# Mutations at the interface of a nanobody and a Streptomyces integrase domain

The site studied here, on a Streptomyces integrase core domain-containing protein, poses a problem of mixed chemistry. Nonpolar side chains on its strands lie among acidic and basic residues, so a binder must cover hydrophobic surface without leaving charged groups stranded from water. All structures and binding effects below are computed rather than measured, and may be mistaken.

Target sequence: MRERDITGVTRRKRRSLTRPAKKAVPAHDLIGRDFTAADPGLKLVGDITYIPTDKGWLYLATWLDLATREIVGYSMADHHRASLVVDALTMAAGRGRLQTGCIVHSDRGAEYTSDELRREISRLGLRQSMG

Starting nanobody (VHH): QVQLQESGGGLVQPGGSLRLSCAASGDTFSNYAYGWYRQAPGHQRELVAVKINDRITRYTESVKGRFTISRDNARKMVYLQMNSLKPEDTAVYYCNAGDLARLRLLGGADSYWGQGTQVTVSS

Modelled complex:
Amino acid sequence: MRERDITGVTRRKRRSLTRPAKKAVPAHDLIGRDFTAADPGLKLVGDITYIPTDKGWLYLATWLDLATREIVGYSMADHHRASLVVDALTMAAGRGRLQTGCIVHSDRGAEYTSDELRREISRLGLRQSMG
Amino acid sequence: QVQLQESGGGLVQPGGSLRLSCAASGDTFSNYAYGWYRQAPGHQRELVAVKINDRITRYTESVKGRFTISRDNARKMVYLQMNSLKPEDTAVYYCNAGDLARLRLLGGADSYWGQGTQVTVSS
């Protein structure tokens, strides 16, 4: 576990009892090396790519269906906050592309370990996986 | 896994047109996103256009309205139609492919690159 070293000050500042830094708890790997699926809407893989623009980076988050190899949800923004991957997932759900219990797999990046994504996955009845 | 071969480069006058082609082989064509990059002497390689799938296409600002990326799944071909060419479009143009399941790697060293084709725009 990595703790922030905040003892660099000569005295502890009094503030409303800041909680210790929370370590994001990664989801278990539910797919291992099996990047295949029997039917649409059973397994998705999430990823984020960066497209350069005149004003900086355009971030593209995608959810790929491993049965059809179609991008079933995507989102683009000038940021890479958790809402980027959540909006992409919500698009896939709103288009009827997800079965109940669908595995949504990603790396352990900060966007995917967020509480916002975890809550949306739970709300949609999905299963989170991380490798 | 996928192998890429560009063609269609050449010398053209300002205002002219060229169509670059990229033949993909060695793997399932539809498993990949495709892009075109270019590199002028003394410059870093830069994105020109990327086509992730039928719905997601992006262009660098300097080519919007003049260049069109397209793909033909049946022929396993990626194209870059270049219209209204300018001297600043002079560069070696590279075809690029990235696995849709590992899209973070697109355009990088761990994606797939062709050998490049020279485009020269000169009066």

Numbering runs sequentially along each chain and follows no antibody scheme. Each step applies one or more binder mutations to the incumbent, the best design so far, and is judged against it.

## Step 1. I56Y/R58M/D99Y

The binder bearing I56Y/R58M/D99Y is predicted to underperform the starting design by a wide margin. In that design, CDR2 residue I56 rests on target L60 and Y74, its neighbor R58 lies against target I51, L58 and M76, and CDR3 residue D99 forms a salt bridge with target R69. The variant has no reliable placement on the target. Added bulk or lost charge could be responsible, but the three effects cannot be separated.

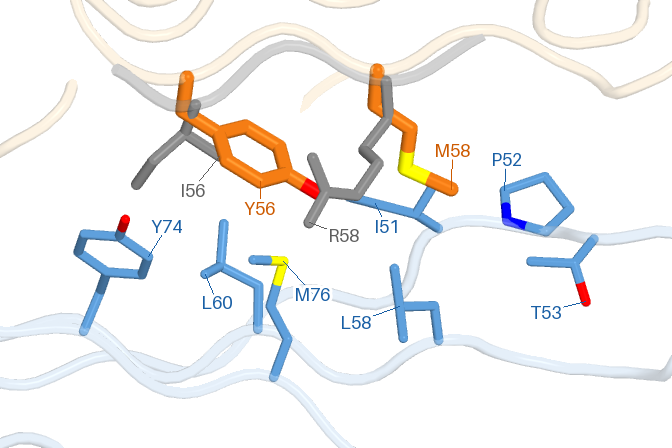
I56Y/R58M, with the variant laid onto the earlier pose near target I51, L58, L60, Y74 and M76; old side chains are gray, new ones orange and target residues blue. Here and below, any dashes link polar atoms that lie close in one sampled model; the discussion ignores those that don't recur across predictions.

## Step 2. N53M

N53M renders the binder much less sticky toward the target in the model. The CDR2 asparagine only grazes target I71, whereas the methionine lies against target Y74 and the binder adopts a different pose. The longer side chain may not fit the original arrangement. The starting design remains the incumbent.

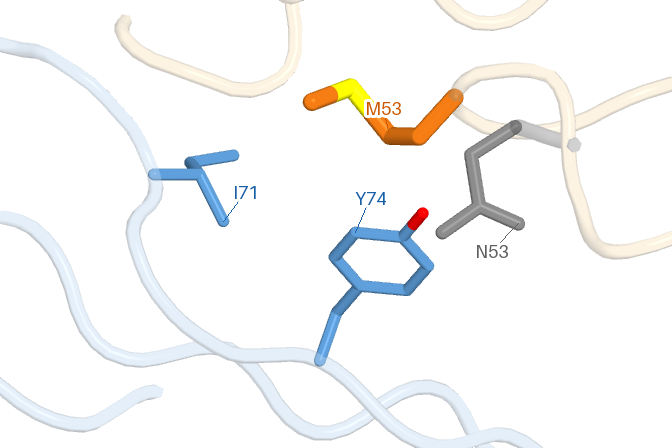
N53M, with the old binder laid onto the new pose, beside target I71 and Y74.

## Step 3. R104I

The predicted interaction between the target and the R104I variant suffers severely. In CDR3, R104 forms salt bridges with target D47 and D107, a hydrogen bond to target Y50 and a backbone hydrogen bond to target D47. With isoleucine, the model finds no convincing binding mode. A nonpolar side chain cannot pair with the two carboxylates, which probably explains part of the loss.

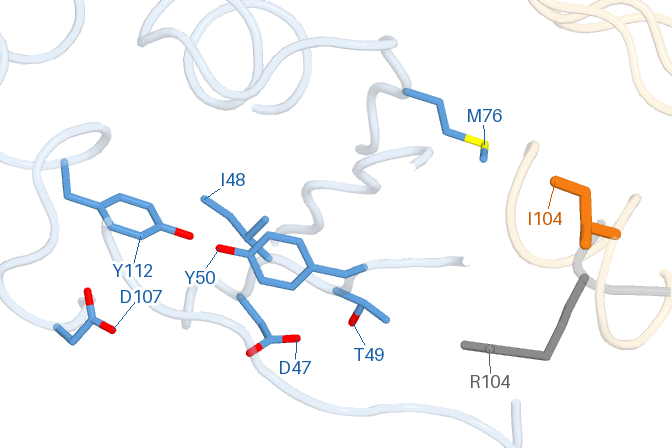
R104I among target D47, T49, Y50 and D107.

## Step 4. N31R/R58E/A101F

For the binder carrying N31R/R58E/A101F, the computed association is strongly disfavored relative to the incumbent. Originally, CDR1 residue N31 just reaches target R69, and CDR3 residue A101 skims target V45, D47, L64 and R69. The variant's pose is unresolved. Each mutation carries a plausible cost: an arginine near target R69, a carboxylate on the nonpolar patch under binder position 58, and a large ring where a methyl group sat.

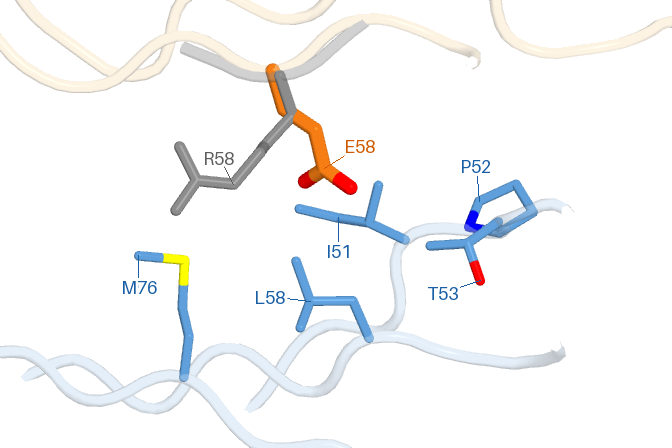
R58E, with the variant laid onto the earlier pose near target I51, L58 and M76.

## Step 5. N53T/R55E/A101L

The binder bearing N53T/R55E/A101L is predicted to outperform the incumbent, and replaces it. In CDR2, R55 sat near the like charge of target R95, on a helix. E55 instead forms a salt bridge with that arginine, and both rests against and hydrogen bonds to target Y74. Binder T53 settles onto target I71, while L101 extends to target V45, L64 and R69.

Elsewhere, binder R104 gains packing against target D47, binder I52 loses its packing on target L60, and the salt bridge from binder D99 to target R69 disappears. Charge complementarity and closer nonpolar packing are both plausible contributors, but no single mutation can be credited.

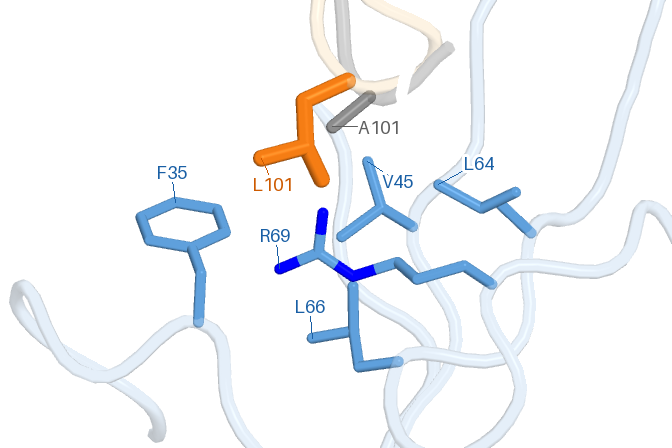
A101L beside target F35, V45, L64, L66 and R69.

## Step 6. S30D/L100P

S30D/L100P renders the binder less sticky by prediction and is discarded. CDR1 residue S30 lightly touches target R69, but the aspartate makes no lasting contact despite its complementary charge. In CDR3, P100 still meets target L64, as the leucine did. Binder N31 gains contact with target R69, while binder L103 loses a backbone hydrogen bond to target D47, and binder R58 and R104 lose some packing. Proline may distort CDR3, although its effect is not isolated.

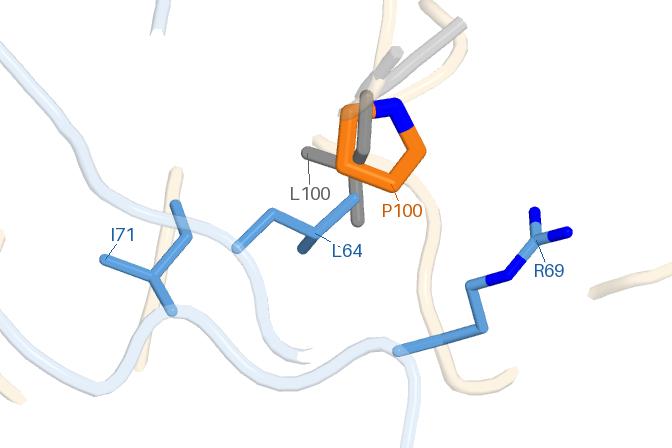
L100P near target L64, R69 and I71.

## Step 7. S30K/I52F/L101I

The modelled interaction between the target and the S30K/I52F/L101I variant suffers greatly. In the incumbent, binder S30 lies at the edge of target R69, CDR2 residue I52 brushes target I51, L60 and I71, and binder L101 sits against target V45, L64 and R69. The variant cannot be placed with confidence. Charge repulsion at 30, crowding at 52 and altered branching at 101 are all possible causes.

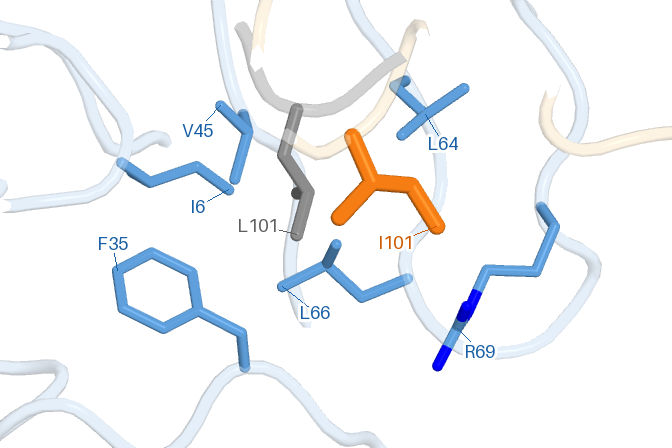
L101I near target V45, L64, L66 and R69.

## Step 8. S30A/R58Q/R102W

For the binder carrying S30A/R58Q/R102W, the predicted association is on par with the incumbent, which is retained. Binder A30 stays marginal to target R69, and CDR3 residue W102, like the arginine before it, scarcely reaches target D47. Binder Q58 contacts target I51 in place of L58 and M76, and binder L103 loses a backbone hydrogen bond to target T49. Unless opposing effects cancel, neither arginine's charge appears essential.

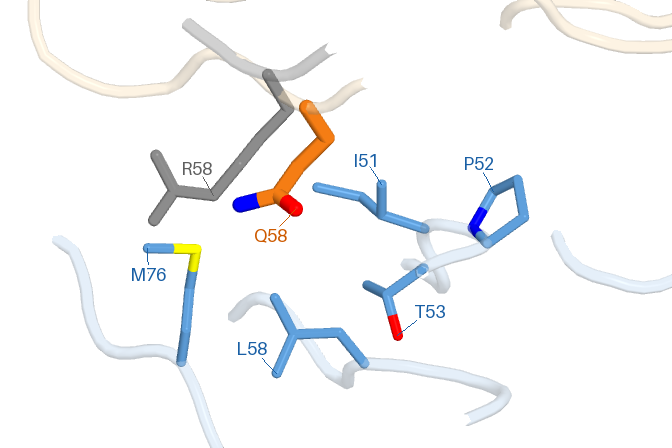
R58Q near target I51, L58 and M76.

## Step 9. L101I

The binder bearing L101I alone is predicted to fall far short of the incumbent. Leucine's contacts with target V45, L64 and R69 give way to an uncertain pose, so this mutation would suffice to account for step 7. The two isomers are similarly hydrophobic, which points to shape. Isoleucine branches next to the backbone, where it may crowd CDR3 or fail to reach the same surface.

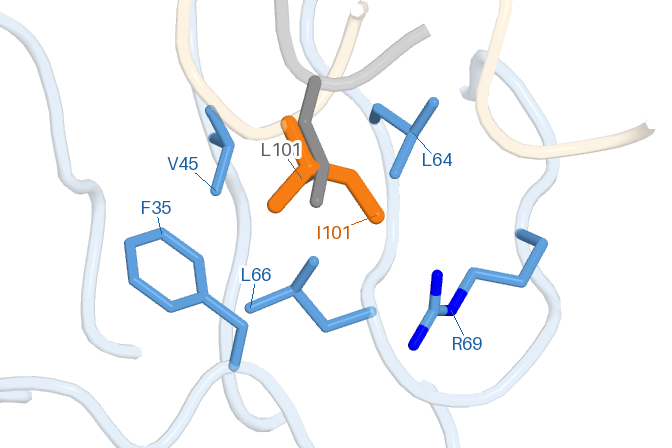
L101I with target F35, V45, L64, L66 and R69.

## Step 10. R58I

R58I renders the binder stickier in the model, and the variant becomes the incumbent. The isoleucine keeps the arginine's contacts with target L58 and M76 and adds target I51. A compact hydrocarbon probably suits these three nonpolar residues better than a long, charged side chain does.

The adjacent framework contacts also change. Binder T60 now rests on target D54 and hydrogen bonds to its backbone, while binder E61 is relieved of the like charge of that aspartate and lies against target K55. Binder L47 loses contact with target P52.

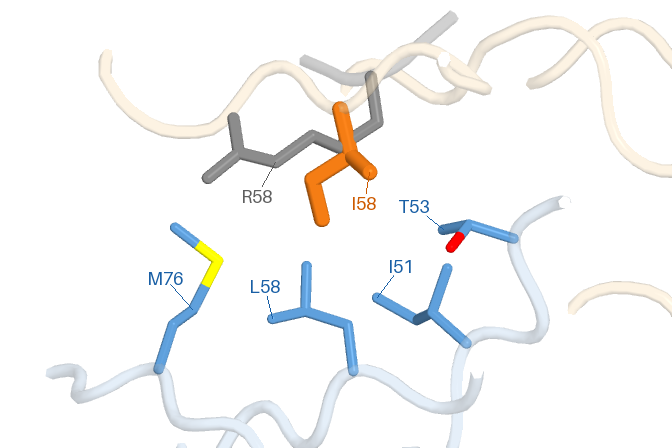
R58I against target I51, T53, L58 and M76.

## Step 11. D110G

The predicted interaction between the target and the D110G variant is essentially unaffected. Neither residue at this CDR3 position makes a persistent target contact, consistent with a side chain that lies outside the interface. The incumbent keeps D110.

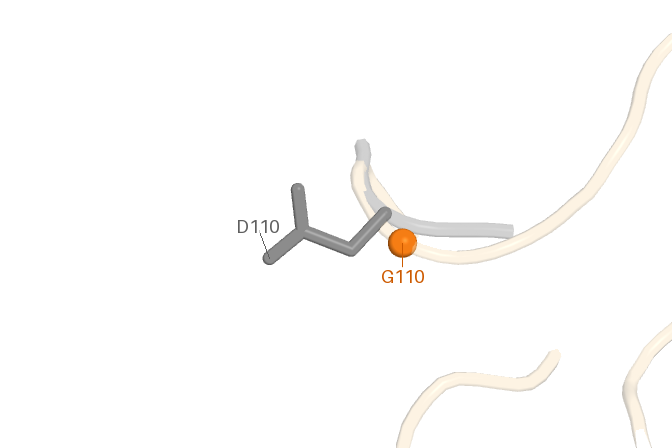
D110G, with no target residue close enough to be drawn.

## Step 12. I56A/L101A/L103V

For the binder carrying I56A/L101A/L103V, the computed association is heavily disfavored. In the incumbent, binder I56 covers target L60 and Y74, binder L101 meets target L64 and R69, and CDR3 residue L103 rests on target T49. All three side chains become shorter, and no dependable pose remains. Reduced nonpolar contact across both loops is a likely cause, though the individual costs are unknown.

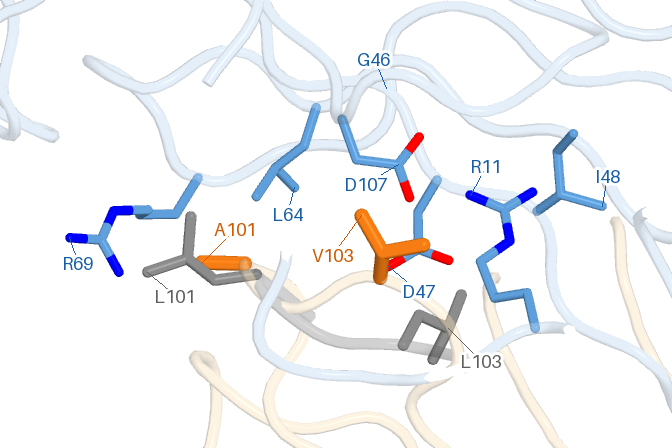
L103V and L101A, with the variant laid onto the earlier pose near target D47, I48, L64 and R69.

## Step 13. I56P/I58E

The binder bearing I56P/I58E is predicted to perform far below the incumbent. The two CDR2 isoleucines together cover target I51, L58, L60, Y74 and M76, and without them the binding mode is undefined. Proline restricts the backbone, and glutamate would be costly to bury on this surface. Glutamate at 58 also accompanies the loss in step 4, but is not isolated in either case.

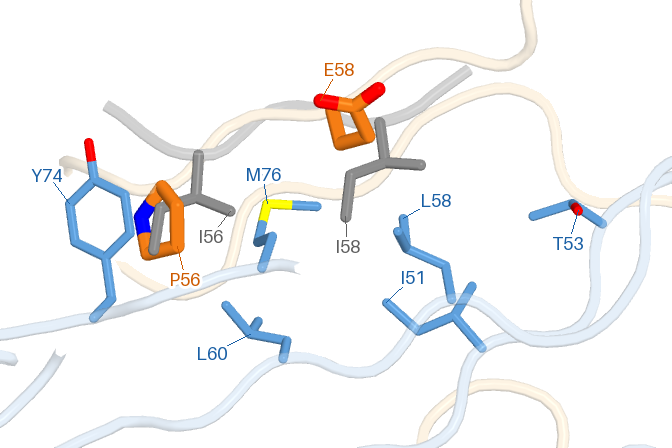
I56P/I58E near target I51, L58, L60, Y74 and M76.

## Step 14. S30G/L100W

S30G/L100W renders the binder far less sticky by prediction. Binder position 30 has no stable contact before or after. W100 keeps the leucine's contact with target L64 and spreads onto target R69, E70 and I71, while binder T60 loses its packing on target D54. These contacts do not readily explain so large a decline. The indole may strain the fit, or glycine may loosen CDR1.

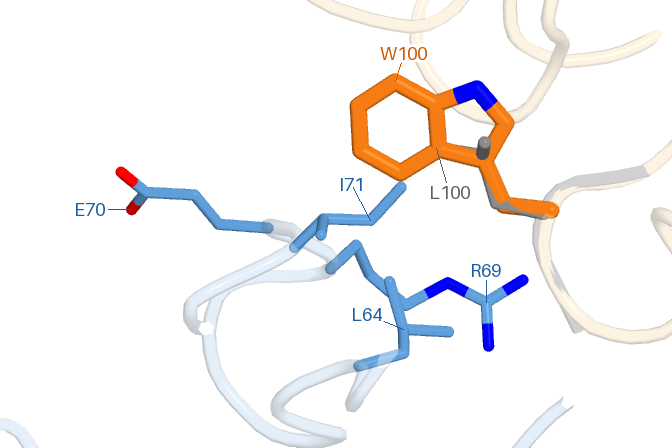
L100W against target L64, R69, E70 and I71.

## Step 15. I56V

The modelled interaction between the target and the I56V variant suffers. Valine still touches target L60 and Y74, but binder T60 and S62 lose backbone-mediated hydrogen bonds with target D54, and T60 also loses its packing there. Removing a single carbon may shift the seating of CDR2 enough to disturb the neighboring framework. I56 is retained.

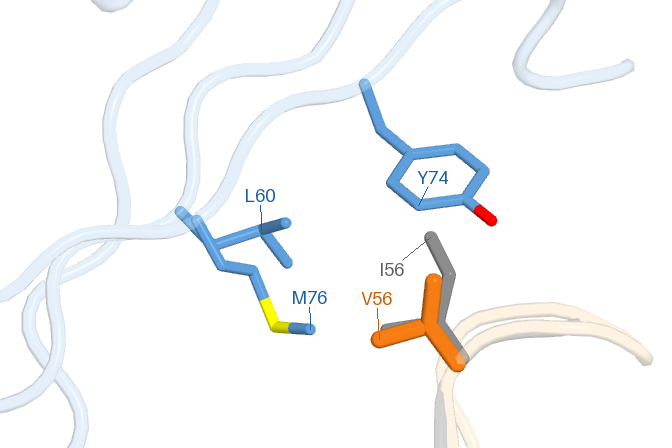
I56V near target L60, Y74 and M76.

## Step 16. R104L

For the binder carrying R104L, the predicted association is disfavored relative to the incumbent. Leucine preserves the backbone hydrogen bond to target D47 but loses the salt bridge and packing with it. The return of the salt bridge from binder D99 to target R69 does not compensate. Together with the larger loss for isoleucine in step 3, on an earlier design, this suggests that the acidic site prefers a positive partner.

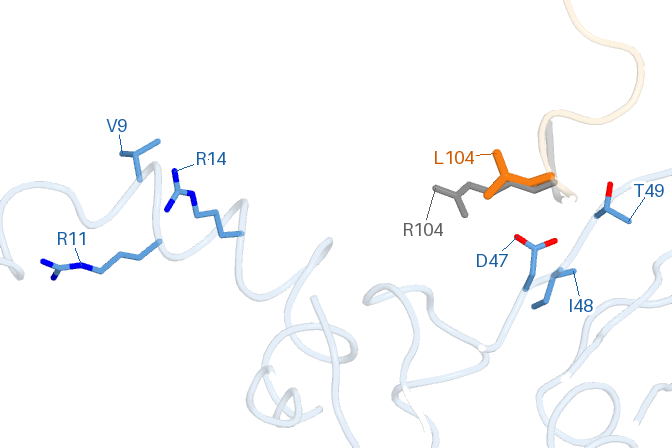
R104L near target R11, D47, I48 and T49.

## Step 17. T57I/D99P

The binder bearing T57I/D99P is predicted to outperform the incumbent, and takes its place. Neither position 57 in CDR2 nor position 99 in CDR3 holds a steady target contact before or after, so direct contacts do not explain the gain. One or both mutations may help hold the loops in their bound shapes, since each adjoins residues that rest on the target.

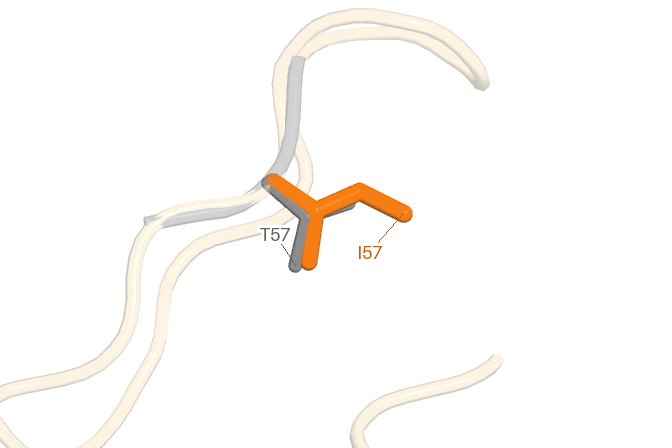
T57I, with no target residue close enough to be drawn.

## The final design and what the target favors

The best design overall carries N53T/R55E/T57I/R58I/D99P/A101L, from steps 5, 10 and 17. It is predicted to bind far better than the starting nanobody, with a confidently modelled interface.

Final sequence: QVQLQESGGGLVQPGGSLRLSCAASGDTFSNYAYGWYRQAPGHQRELVAVKITDEIIIYTESVKGRFTISRDNARKMVYLQMNSLKPEDTAVYYCNAGPLLRLRLLGGADSYWGQGTQVTVSS

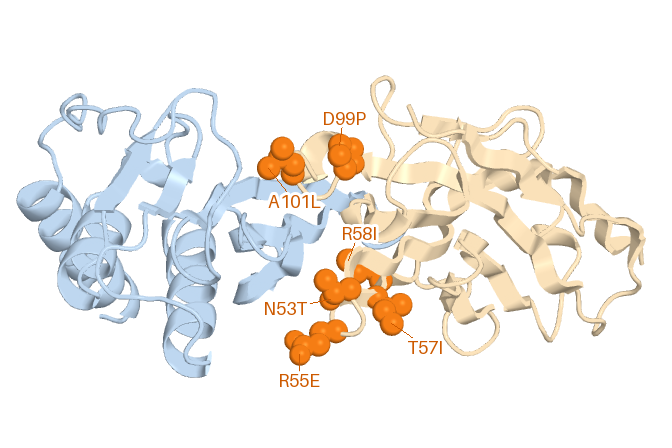
The whole final complex, with the target pale blue, the binder pale orange and the side chains that differ from the start shown as orange spheres.

The predictions favor medium-sized aliphatic side chains over the target's strands. In CDR2, binder I56 covers target L60 and Y74, I58 covers target I51, L58 and M76, and the small T53 meets target I71. In CDR3, binder L100 and L101 rest on target L64, and L103 on target T49.

The favored polar groups complement their surroundings. Binder R104 pairs with target D47 and D107, and binder E55 with target R95 and Y74. Backbone hydrogen bonds join CDR3 to target D47 and T49, while framework residues T60, E61 and S62 hydrogen bond with target D54.

Single mutations argue against methionine at binder position 53, valine at 56, isoleucine at 101, and leucine or isoleucine at 104. Glutamate at 58, and proline or large rings at 56 and 100, are also suspect, although they appear only in combinations. The models favor a close match of shape and charge at each position, and neither a similar side chain nor a larger contact surface guarantees that match.